The starting design was an antibody Fv, a VH domain paired with a VL domain, and it had no reliably predicted position on its target. That target was subunit B of the RnfABCDGE type electron transport complex from a Gammaproteobacteria bacterium. All structures and binding effects described here were computed, not measured.

Target sequence: MQPSVARIDEALCVGCARCLPACPVDAIIGSRNFTHTIIHDECVGCGLCLPPCPVDCIAIEPRFPGAPADDEDEGMRRDKLRGLGKTAQRRFRARKVRLAAMGDSAEARVSGAPPATASTPTDDEIEDLIRSLS

Starting design: VH: QVQLQESGPGLVEPSGTLSLTCAVSGGSISPYYSWTWVRQTPGTGLEWIGEINIKGIAFYNPSLKSRVTISVDKSKNQFSLKLSSVIAADTAAYYCARAGGDYGYLDYWGQGTLVTVSS VL: DIQMTQSPSSLSASVGDRVSITCRASQNIYYLLNWYQQKPGKAPKLLINAATTLQSGVPSRVSGSGSGTDFTLTISSLQSEDFATYYCQQYYYPPDTFGQGTKVEIK

Residues are numbered sequentially along each chain, and binder residues are marked VH or VL. Each mutant was made from, and compared with, the best design so far, called the reference.

## VH Y33H + E51I

The first mutant replaced a tyrosine in CDR-H1 with histidine and a glutamate in CDR-H2 with isoleucine. Without a settled pose, neither original residue had a known partner. Applied together, the substitutions yielded a looser predicted binder, and both were discarded. The mutant also lacked a reliable pose, and the loss could not be assigned to the smaller ring or to the missing charge separately.

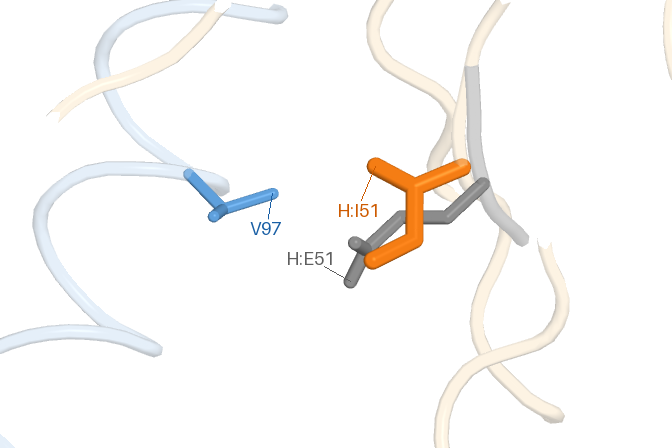
VH E51I near target V97, with the old binder laid onto the new pose; the old side chain is gray, the new one orange and the target's residues blue. The close-ups each come from a single predicted structure, whose polar contacts are dashed; the description keeps to bonds found in a majority of the models.

## VH S34T

This substitution added a methyl group to a CDR-H1 serine whose contacts were likewise undefined. Given threonine here, the binder was expected to bind the target worse, so serine stayed. The hydroxyl group had been preserved, but with no dependable pose there was no telling why the branched side chain fared less well.

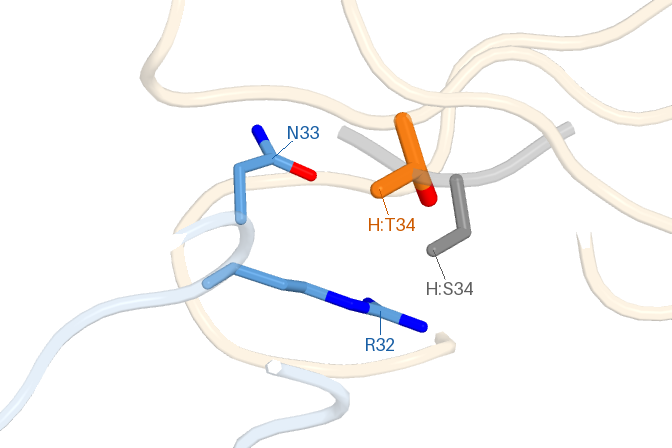
VH S34T, shown with target R32 and N33.

## VL Y31G

VL Y31, in CDR-L1, had no assignable contacts when it was reduced to glycine. The mutant's affinity was estimated to be lower than that of the reference, and tyrosine was retained. Glycine removes an aromatic surface and frees the backbone. Either could have been costly, although the complex remained too uncertain to say.

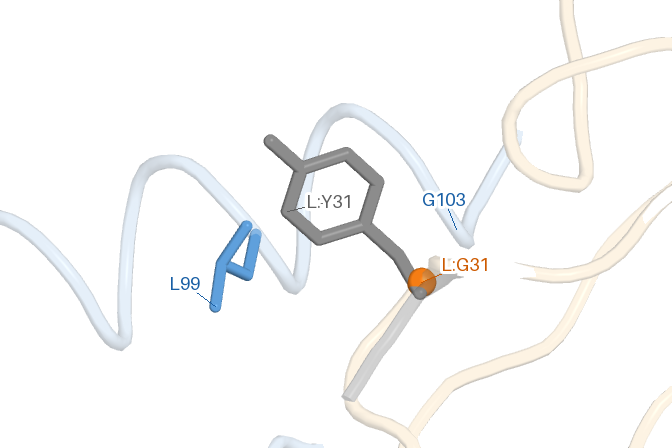
VL Y31G beside target L99 and G103, with the old binder laid onto the new pose.

## VH D102R

This substitution reversed the charge of a CDR-H3 aspartate with no established partner. Predicted binding suffered, and the mutant was set aside. An added positive charge might be unwelcome on a target with many arginines, but no trustworthy pose emerged to support that idea.

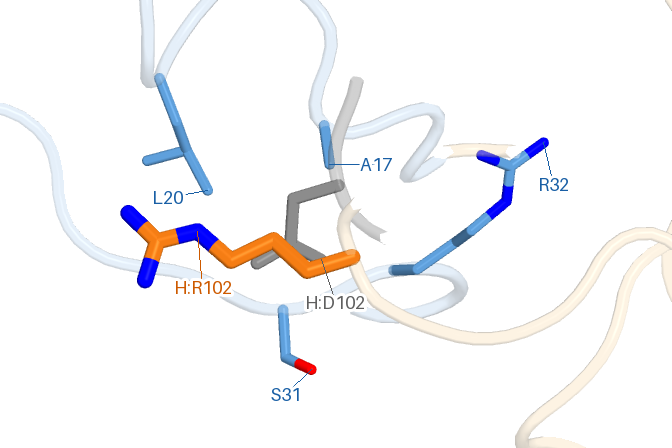
VH D102R among target A17, L20, S31 and R32.

## VL D96Q

In CDR-L3, another aspartate with undefined contacts was exchanged for neutral glutamine. This yielded a weaker binder in the prediction, leaving the starting design as the reference. The mutant's position was again unresolved, so a preference for negative charge here was only a possibility.

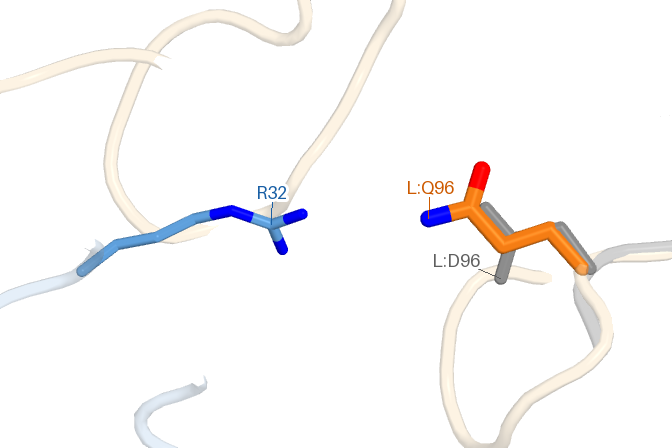
VL D96Q near target R32, with the old binder laid onto the new pose.

## VH S30D + A99I

This mutant placed an aspartate in CDR-H1 and enlarged an alanine at the base of CDR-H3. Neither old residue had a defined contact. With both substitutions, the binder was predicted to bind better, and it became the reference.

A pose could now be described. VH I99 grazed target R32, while VH D30 made no lasting contact. Such sparse contacts did not explain the gain. Isoleucine may have supported the base of its loop, but neither substitution was tested alone.

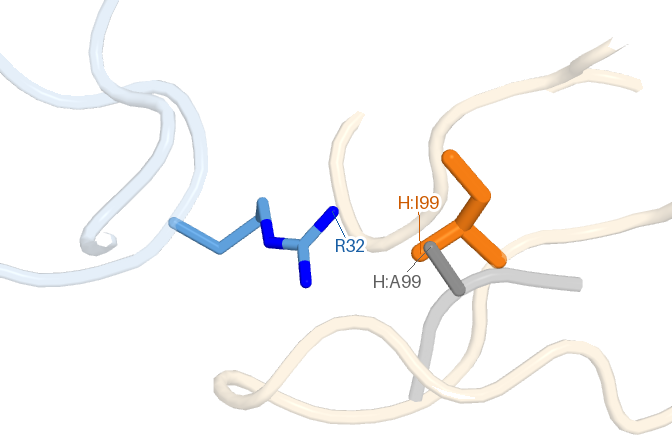
VH A99I, shown with target R32.

## VH I99E

VH I99, in light contact with target R32, was next changed to glutamate. The mutant's estimated affinity was far lower than that of the reference, so isoleucine was kept.

The binder no longer had a reliable pose. An acid near an arginine can look like a ready salt bridge, but a carboxylate in a sheltered position must give up its surrounding water. This site probably suited a nonpolar side chain better.

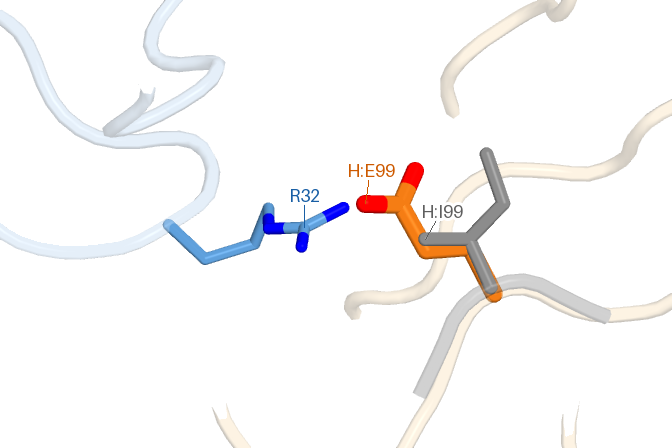
VH I99E near target R32, with the mutant laid onto the earlier design's pose.

## VH G104Q

VH G104, in CDR-H3, only brushed target R32. With glutamine in its place, predicted binding improved greatly, and the mutant became the reference.

VH Q104 hydrogen-bonded to the backbone of target C16, and both packed against and hydrogen-bonded to target R18. The pose also shifted. VH K55 gained a hydrogen bond to the target N33 backbone, and VL Y92 came to rest on target L48 and P51, while VL Y91 and VL P94 lost their contacts with target R18. The gain may therefore have reflected the reseating of the whole binder more than any particular bond from glutamine.

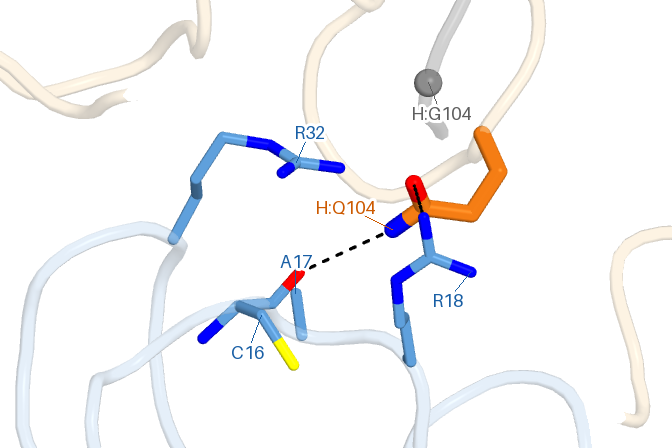
VH G104Q among target C16, A17, R18 and R32.

## VH S34D

By now VH S34 lay against target R32 and hydrogen-bonded to it. Substituting aspartate yielded a binder predicted to be about equivalent to the reference, and serine remained.

VH D34 still packed against target R32, formed a salt bridge with it and hydrogen-bonded to target N33. However, the pose moved: VH Y33 and VH K55 lost their hydrogen bonds to target N33, and VH F59 left target C16. The new interactions apparently did no more than offset these losses.

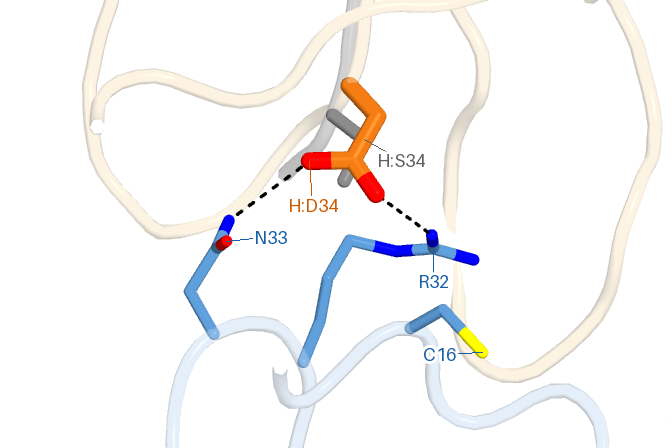
VH S34D, shown with target C16, R32 and N33.

## VL Y92K

VL Y92, in CDR-L3, lay across target L48, P51 and P52 and hydrogen-bonded to the backbone of target L48. Given lysine here, the binder was expected to bind far worse, and the substitution was rejected.

VL K92 made only glancing contact with those residues, and the hydrogen bond was gone. New packing of VL P94 on target R18 did not compensate. Leucine and proline offer a nonpolar surface that a flat ring covers well, and a flexible, charged side chain was probably a poor match for it.

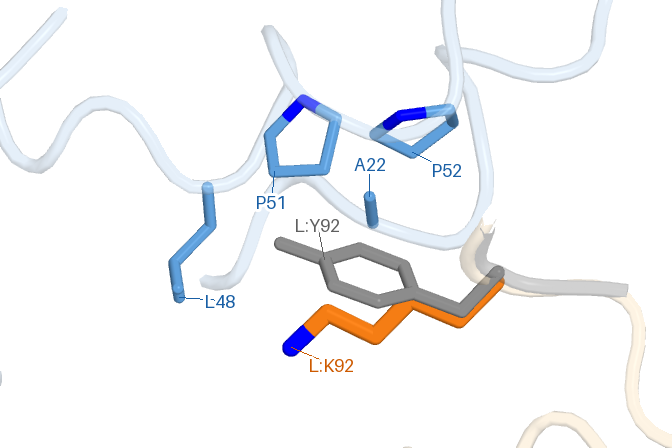
VL Y92K beside target A22, L48, P51 and P52.

## VL P94F

Further along CDR-L3, VL P94 packed against target P52 and P54. The affinity of the phenylalanine mutant was estimated to be higher than that of the reference, which it replaced.

VL F94 kept both proline contacts, reached target R18 and formed a backbone-to-backbone hydrogen bond with target P51. Unlike proline, phenylalanine has a backbone NH to donate, so the gain plausibly came from the main chain as well as the ring. Elsewhere, VH S34 gained a hydrogen bond to target N33, and VH E51 a salt bridge with target R32.

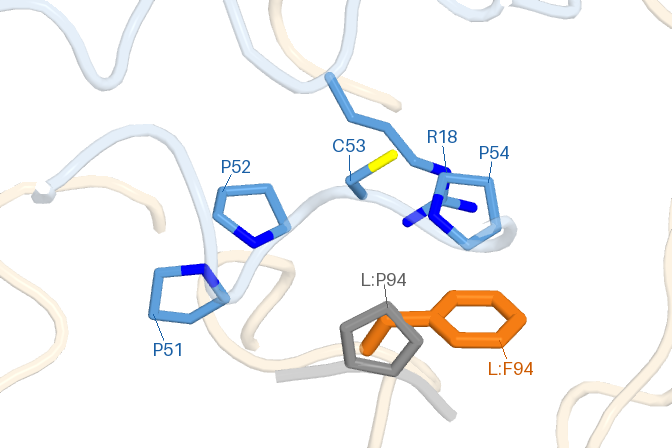
VL P94F among target R18, P51, P52, C53 and P54.

## VH Q104G + VL F94W

This mutant restored glycine in CDR-H3 and enlarged the ring in CDR-L3. VH Q104 had hydrogen-bonded to the target C16 backbone and packed on target R18. VL F94 had touched target R18, P52 and P54 and bonded to the target P51 backbone. Predicted binding was essentially unaffected, and the reference stood.

VH G104 made no persistent contact, while VL W94 kept its predecessor's interactions except that with target P52. VH Y32 and VH N53 gained hydrogen bonds to target R32 and N33, respectively, as VH Y33 and VH S34 lost theirs to target N33 and VH E51 lost its salt bridge to target R32. Glutamine was thus dispensable in this setting, although the paired substitutions could have masked opposing effects.

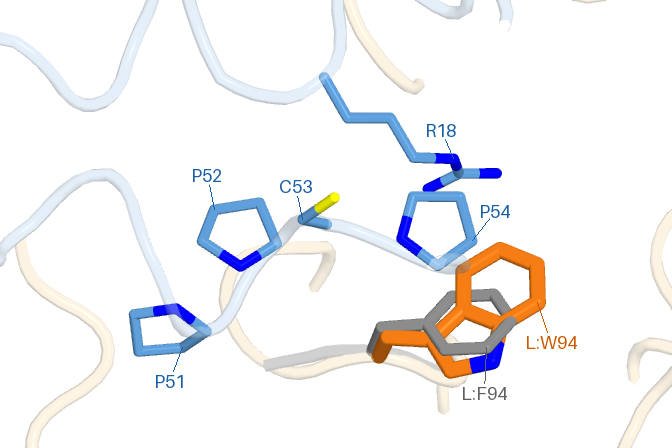
VL F94W, shown with target R18, P51, P52, C53 and P54.

## VH Q104I

Here VH Q104 alone was changed, exchanging the amide that bonded to target C16, beside target R18, for a branched hydrocarbon. The result was a binder modelled as roughly equal to the reference, and glutamine was kept.

VH I104 packed against target A17 and R18, and the VH G100 backbone gained a hydrogen bond to target R32. Meanwhile VH D102 lost contact with target L20, and VL F94 with target R18. The site appeared to accept nonpolar packing in place of hydrogen bonding.

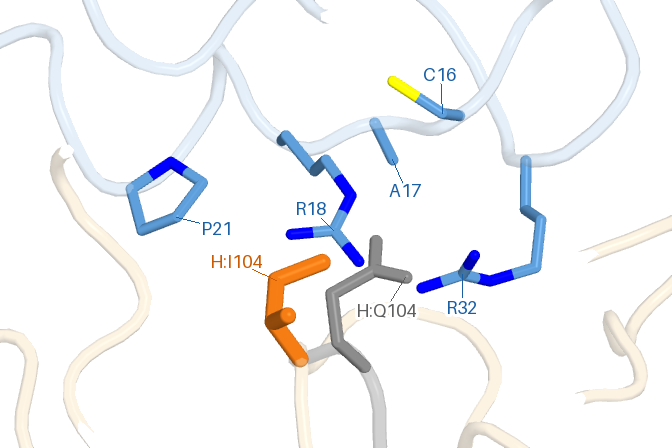
VH Q104I among target C16, A17, R18, P21 and R32.

## VL T52E

VL T52, in CDR-L2, skimmed helical target residues L99, M102 and G103. Given glutamate, the binder was expected to bind much as before, so the substitution was not adopted. VL E52 retained only a faint contact with target G103. The position probably lay too near the edge of the interface to matter much.

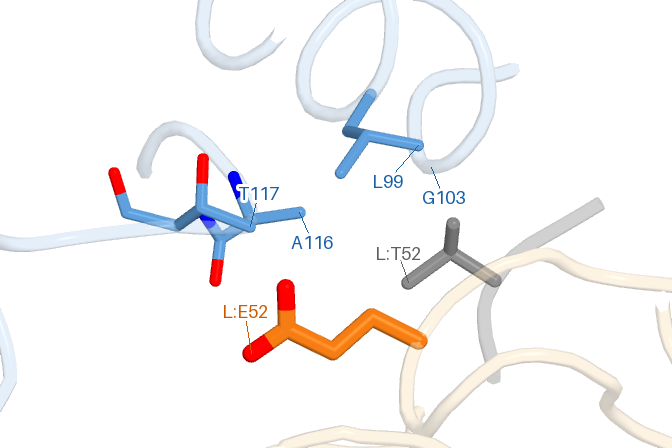
VL T52E near target L99, G103, A116 and T117.

## VL Y92S

In the current reference, VL Y92 covered target A22, L48, P51 and P52 and still hydrogen-bonded to the target L48 backbone. With serine there, affinity was estimated to be lower than that of the reference, and tyrosine stayed.

VL S92 scarcely reached target P51 and P52, and new packing of VH F59 on target R18 did not make up the difference. Serine kept a hydroxyl but lacked the ring that held it out toward the target. Together with the lysine mutant, this suggested that the site needed tyrosine's breadth and reach.

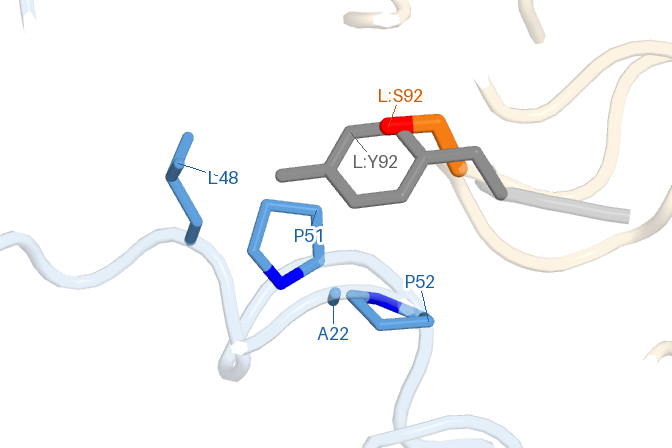
VL Y92S beside target A22, L48, P51 and P52.

## The final design and the target's preferences

The best design carried VH S30D + A99I + G104Q and VL P94F. It was predicted to bind far better than the starting design, through a confidently modelled interface.

Final design: VH: QVQLQESGPGLVEPSGTLSLTCAVSGGSIDPYYSWTWVRQTPGTGLEWIGEINIKGIAFYNPSLKSRVTISVDKSKNQFSLKLSSVIAADTAAYYCARIGGDYQYLDYWGQGTLVTVSS VL: DIQMTQSPSSLSASVGDRVSITCRASQNIYYLLNWYQQKPGKAPKLLINAATTLQSGVPSRVSGSGSGTDFTLTISSLQSEDFATYYCQQYYYFPDTFGQGTKVEIK

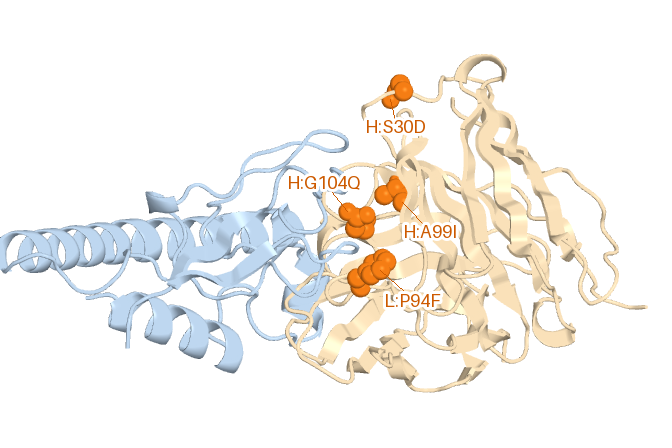
The whole final complex, with the target in pale blue, the binder in pale orange and the side chains that differ from the start as orange spheres.

The predictions favored aromatic residues over the target's proline-rich loop: tyrosine at VL 92 against target L48, P51 and P52, and phenylalanine at VL 94 against target P52 and P54, with its backbone free to bond to target P51. Nearby, VL Y31 and VL L32 packed on helical target P21.

The target's arginines were met by acids, with VL D96 pairing with target R18 and VH E51 with both target R18 and R32. Serine at VH 34 bonded to target R32 and N33, and aspartate there offered no net gain. The predictions favored nonpolar isoleucine at VH 99, whereas VH 104 accepted glutamine or isoleucine against target R18, and VL 52 seemed peripheral.

The substitutions most clearly disfavored were glutamate at VH 99 and lysine or serine at VL 92. With less certainty, because they were tested before a pose emerged, the predictions also argued against VH Y33H + E51I, VH S34T, VH D102R, VL Y31G and VL D96Q. Overall, they favored preserving the aromatic cover and existing salt bridges over adding further charge.